Fitting a nanobody to a DUF2007 protein

A lone phenylalanine sits in a helix of the target, a DUF2007 domain-containing protein from Alphaproteobacteria. The binder is a nanobody. No affinity measurements underlie this tutorial; structures and outcomes alike are computed.

Target: MKVIKKMHNQQEAKIIVGFLNANDVDAELLDGAMNSVLPVGTGVRIAVPDDQESKALSLLAEAENGGMASDA

Starting nanobody: QVQLVESGGGLVQAGGSLRLSCAVSGRTDSLNYMGWFRQAPGKEREFVATISWGKKILLYADSVKGRFTISRDTAKNMVFLQMNSLKIEDTALYYCAVSTGGSLLLGLRPENYDYWGQGTQVTVSS

In silico complex, binder last:
Amino acid sequence: MKVIKKMHNQQEAKIIVGFLNANDVDAELLDGAMNSVLPVGTGVRIAVPDDQESKALSLLAEAENGGMASDA
Amino acid sequence: QVQLVESGGGLVQAGGSLRLSCAVSGRTDSLNYMGWFRQAPGKEREFVATISWGKKILLYADSVKGRFTISRDTAKNMVFLQMNSLKIEDTALYYCAVSTGGSLLLGLRPENYDYWGQGTQVTVSS
């Protein structure tokens, strides 16, 4: 498994995992322990199988930045 | 510059279906993404779904995934929300919104949308 994104908002992370799963990427949330008791720097991580990393990053780039223009 | 008109709301029994429509007029050649939000009484506006205008990239709130389908007709400048298996907690005023800039993931947050409709009421009864 490779971590492809870290973020603090768990609800938004679930939306992104759902998006990746709908596009045949087997994404998962890591550190699924309740982060509501931890104050800072303990957000959630989105991970994918190693052989799906390239597809996942391409999908995220389209969704996040319209394809990170200058050096993707 | 851009006007949005929602339609298709109404009263429906739990388990039923509704289809919301959003007609977009005005300057529509720079649309980037469009979304649906909802607001129940006493609550903050909640993300429901968003769709990119160029590519068919779709995001759904976890609470509606598998029950709601967002779609678009770029030739007619329309966005739709098909709502199936409706629950009482889906009762809300549903808003269509559009943005002319940014990326689709910004569309998870209402402050990133440039234009909004007036809303259409969906009421789900048991």

Numbering is sequential along each chain, and residues belong to the nanobody unless marked as the target's. Each candidate is made from, and compared with, the baseline, the best design so far. The starting baseline cannot be placed reliably on the target, so its contacts are unknown.

Problem: Which direction does predicted binding move with K55H and I57Y in CDR2 and R109Y in CDR3?

Solution: Downward. Three new rings bring no dependable placement, and no contacts explain the decline.

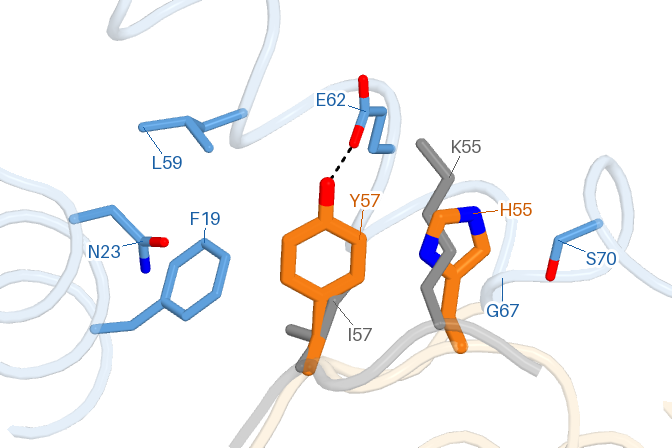
I57Y and K55H near target F19, N23 and E62, with old side chains gray, new ones orange and target residues blue. Dashes in these pictures mark polar contacts in a single prediction; only those that persist from model to model count as bonds in the text.

Problem: In which direction do the CDR3 edits S103E and R109N push predicted binding?

Solution: Downward, with the placement still uncertain. Making the loop more negative may suit this acidic target poorly.

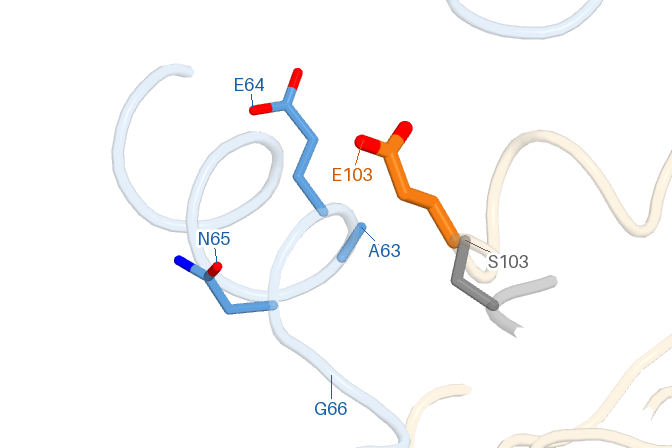
S103E near target A63, E64, N65 and G66.

Problem: Is the modelled interaction likely to be reinforced by I57N and L105H?

Solution: No, likely undermined. Both edits trade hydrophobic side chains for polar ones, but without a trustworthy structure the cause stays open.

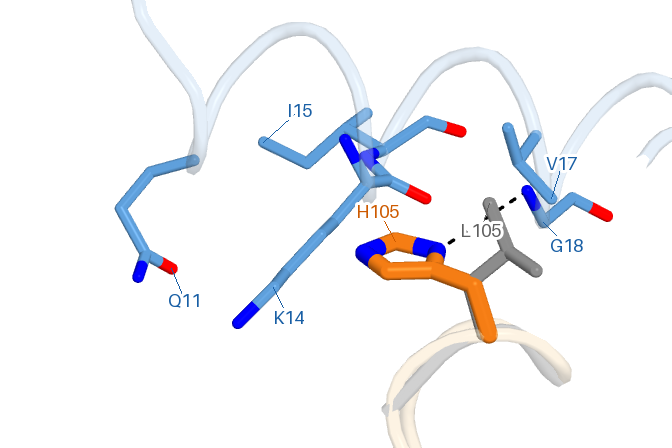
L105H near target K14, I15 and G18, with the old binder laid onto the new pose.

Problem: Can T100Q, S103G and L105I, all in CDR3, be regarded as beneficial for predicted engagement?

Solution: No, they are about inconsequential. The position remains unresolved, and the baseline stays.

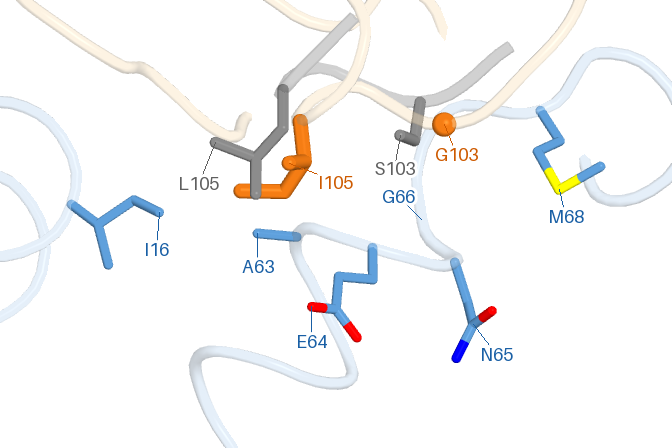
L105I and S103G near target I16, A63 and E64.

Problem: Are K55P, L105I and L108V expected to enhance or reduce affinity?

Solution: They are expected to reduce it. Proline restricts the backbone and valine shortens a side chain, but no reliable contacts show whether either matters.

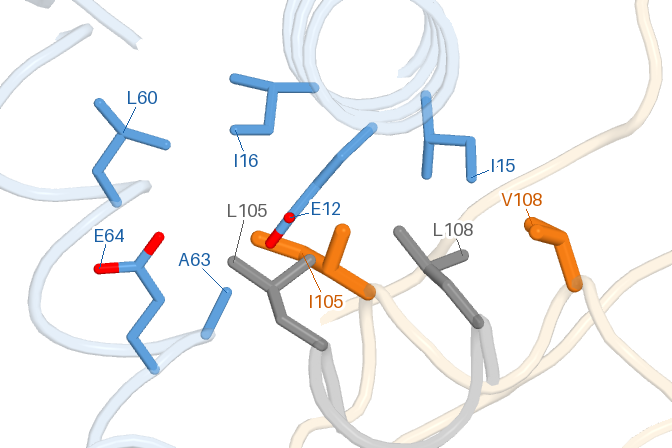
L105I and L108V near target E12, I15 and I16.

Problem: Which direction does predicted binding move with L59R and L105P?

Solution: Downward. Two leucines are gone, possibly removing useful hydrophobic surface, and the placement remains doubtful.

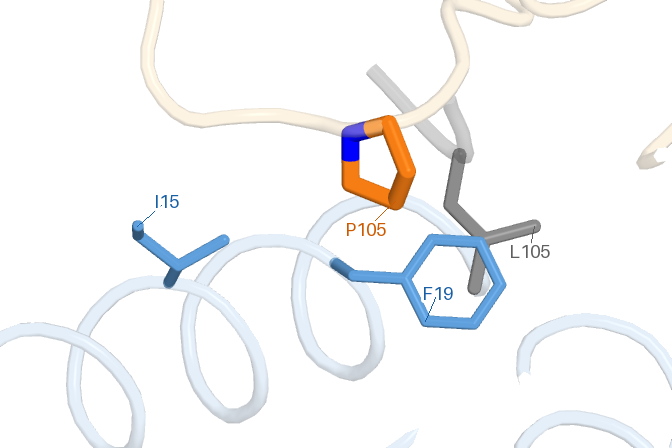
L105P near target I15 and F19, with the old binder laid onto the new pose.

Problem: In which direction do L58A in CDR2 and S103G in CDR3 push predicted binding?

Solution: Upward, and both are carried forward. A credible pose appears, with A58 grazing target F19 and G103 brushing the target's A63 to G66, where a helix gives way to a loop. Smaller residues may allow a closer approach, although S103G brought no gain with its earlier partners.

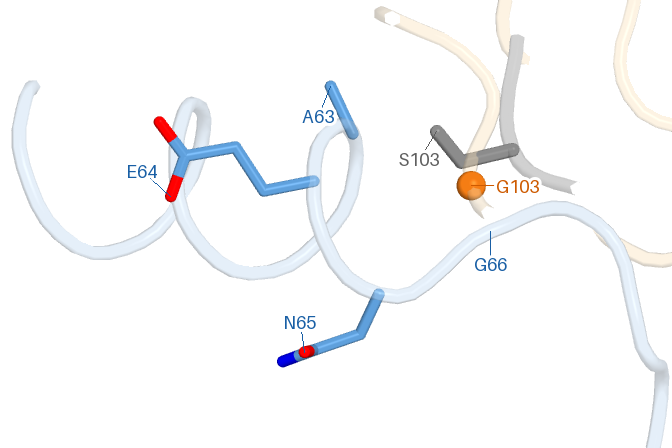
S103G beside target A63, E64, N65 and G66.

Problem: N32, in CDR1, grazes target G67, I57 rests on target F19 and E62, and L105 lies against target I16, A63 and E64. Is the modelled interaction likely to be reinforced by N32G, I57T and L105A?

Solution: No, likely left much as is, so the baseline stays. G32 brushes target G66 and G67, T57 meets target F19 and A63, and A105 forms a backbone hydrogen bond with target E64. Y33 gains a hydrogen bond to target A63's backbone while L104 loses one. Gains and losses may cancel.

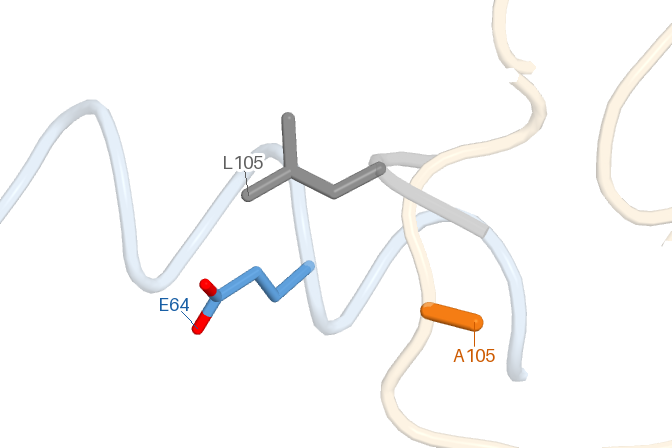
L105A beside target E64, with the old binder laid onto the new pose.

Problem: L105 still lies against target I16, A63 and E64, and L108 against target E12 and I15. Can L105I and L108R be regarded as beneficial for predicted engagement?

Solution: No, they are strongly detrimental, and the pose becomes unreliable. Arginine's charge may sit badly against target I15, though isoleucine's different branching could also contribute.

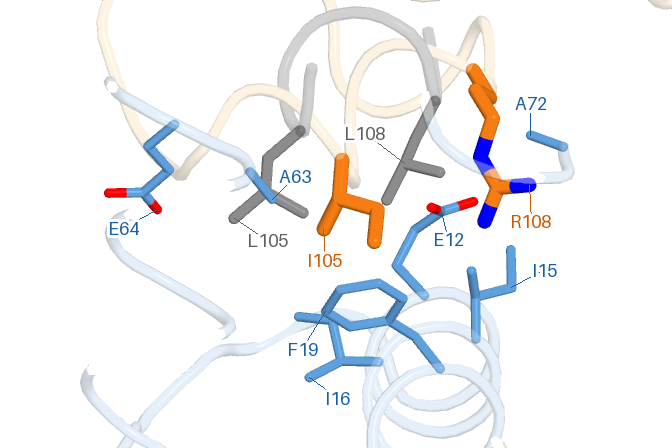
L105I and L108R near target E12, I15, I16 and E64.

Problem: S52, in CDR2, skims target G67, while T100 has no lasting target contact. Are S52A and T100L expected to enhance or reduce affinity?

Solution: They are expected to do neither. Neither new residue holds a contact, so little seems to be at stake, and the baseline stays.

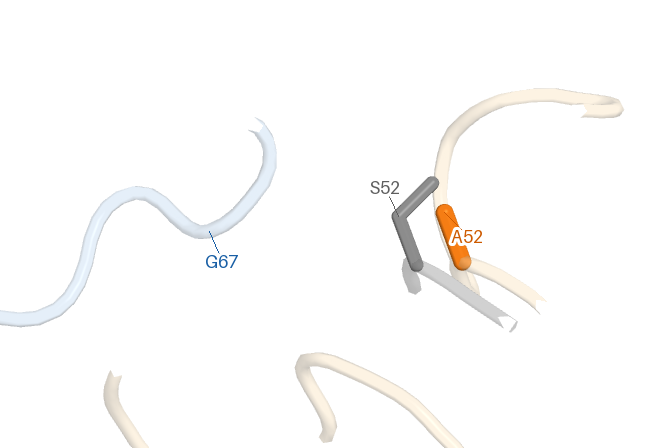
S52A near target G67.

Problem: S52 skims target G67, G102 skims target G66, and G107 makes no consistent contact. Which direction does predicted binding move with S52A, G102P and G107S?

Solution: Upward, giving a new baseline. A52 nestles against target G66, P102 brushes target E64, and S107 stays uninvolved. N32 gains hydrogen bonds to the backbone of target G66 and G67, and Y33 to that of target A63, which L104 and L105 partly release. Proline may stiffen CDR3 helpfully, but no edit can be credited alone.

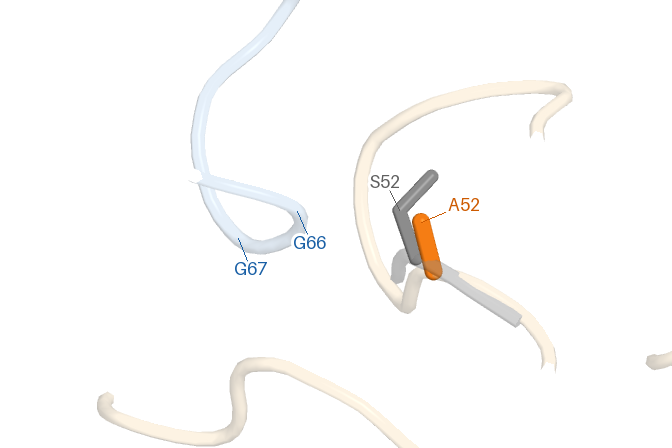
S52A beside target G66 and G67.

Problem: Neither T100 nor N112, both in CDR3, keeps contact with the target. In which direction do T100L and N112G push predicted binding?

Solution: Upward, and both are kept. Neither new residue engages the target, while L104 loses target I16 and L105 loses the target's strand residues K5 and M7. The contacts do not explain the gain.

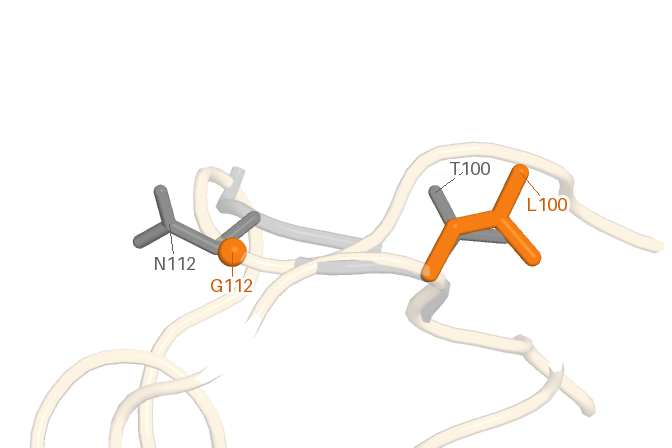
T100L and N112G, with no target residue close enough to draw.

Problem: G101 and D114, in CDR3, also lack regular target contacts. Is the modelled interaction likely to be reinforced by G101K and D114K?

Solution: Yes, likely reinforced, and both join the baseline. Neither lysine makes a persistent contact. N32 exchanges its hydrogen bond to target G67 for one to target N65, and K55 leaves target M68. Added positive charge may complement the acidic target from a distance.

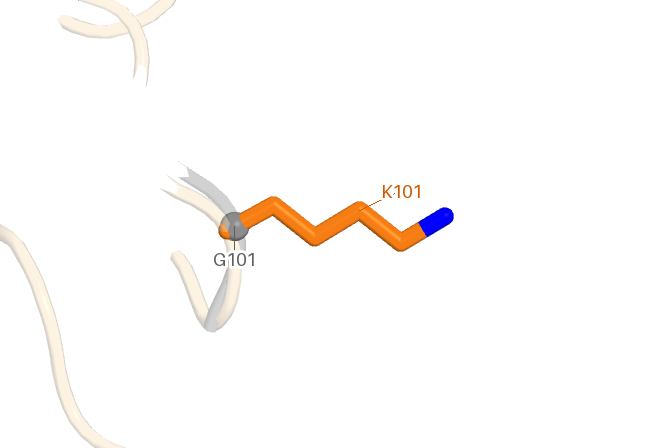
G101K, with no target residue close enough to draw.

Problem: A52 rests on target G66, and L108 on target E12 and I15. Can A52Y and L108M be regarded as beneficial for predicted engagement?

Solution: No, they are severely detrimental, and no dependable pose survives. Tyrosine may be too bulky for a spot that accommodates serine or alanine, and methionine may fit target I15 less well than leucine.

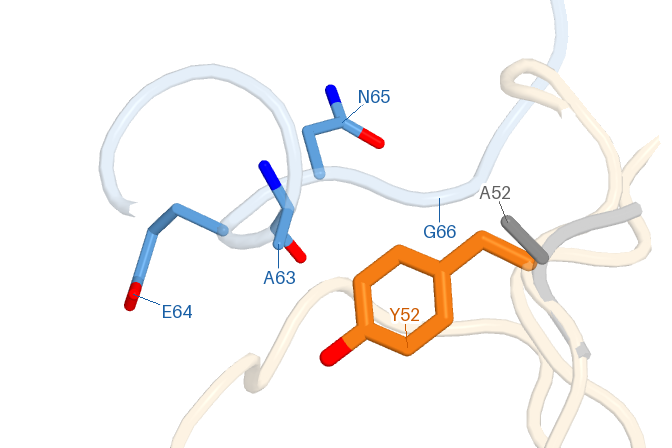
A52Y near target A63 to G66, with the variant laid onto the earlier design's pose.

Problem: G54 and G103 form backbone-to-backbone hydrogen bonds with target G66 and E64, respectively. Are G54D and G103N expected to enhance or reduce affinity?

Solution: They are expected to reduce it sharply. Both bonds persist and D54 meets target G67, but K55 loses its salt bridge and hydrogen bond with target E62. The aspartate may distract its neighboring lysine, or replacing the glycines may strain the loops.

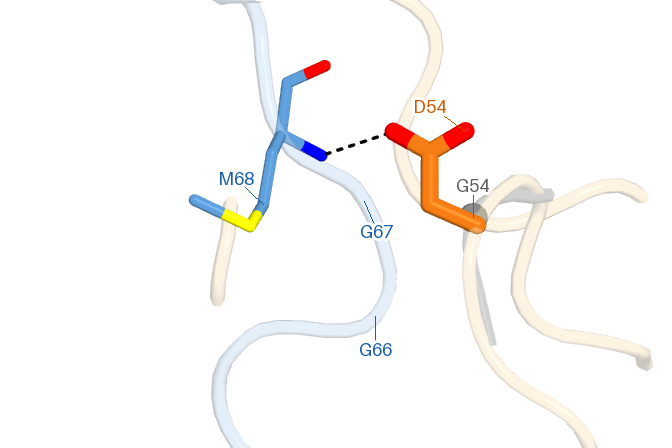
G54D beside target G66, G67 and M68.

Problem: P102 leans on target N65. L104 lies against target I16, A63 and E64, and its backbone hydrogen-bonds to the last of these. Which direction does predicted binding move with P102G and L104K?

Solution: Steeply downward, and the placement becomes uncertain. Lysine probably suits the hydrophobic patch at target I16 and A63 poorly, while glycine may loosen the loop.

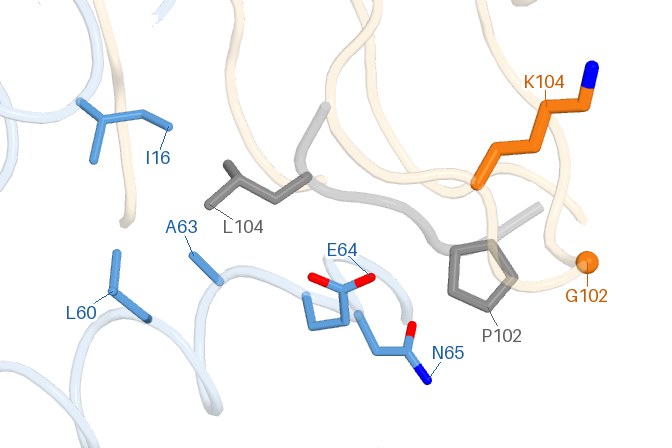
L104K and P102G near target I16, A63, E64 and N65, with the variant laid onto the earlier design's pose.

The best design carries S52A, L58A, T100L, G101K, G102P, S103G, G107S, N112G and D114K. Its predicted binding is far better than the start's, and its interface is modelled with confidence.

Final nanobody: QVQLVESGGGLVQAGGSLRLSCAVSGRTDSLNYMGWFRQAPGKEREFVATIAWGKKIALYADSVKGRFTISRDTAKNMVFLQMNSLKIEDTALYYCAVSLKPGLLLSLRPEGYKYWGQGTQVTVSS

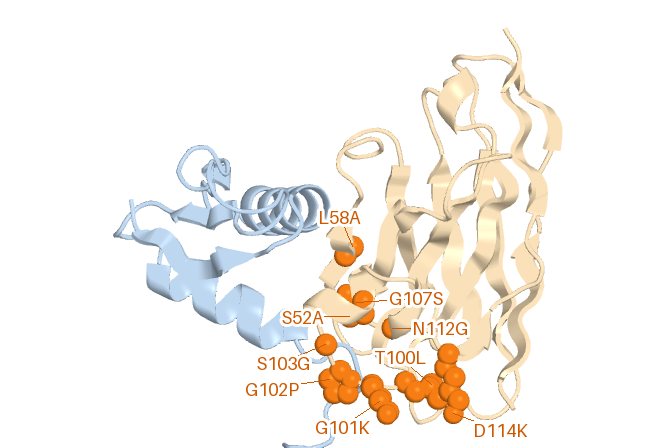
The final complex, with the target pale blue, the binder pale orange and side chains that differ from the start as orange spheres.

The predictions favor hydrophobic cover for the target's helices: F47, L59 and L108 on target I15, I57 and L59 on target F19, and L104 on target I16 and A63. Positive side chains complement the flanking acids, K55 pairing with target E62 and R109 with target E12. Along the target's A63 to G66, they favor hydrogen bonds from the side chains of N32 and Y33 and the backbones of W53, G54, G103 and L104, with compact residues at 52, 54 and 103 and proline at 102. Although edits were only tried in groups, the predictions argue against bulk at 52, acid beside K55, charge at 104 and replacing L108.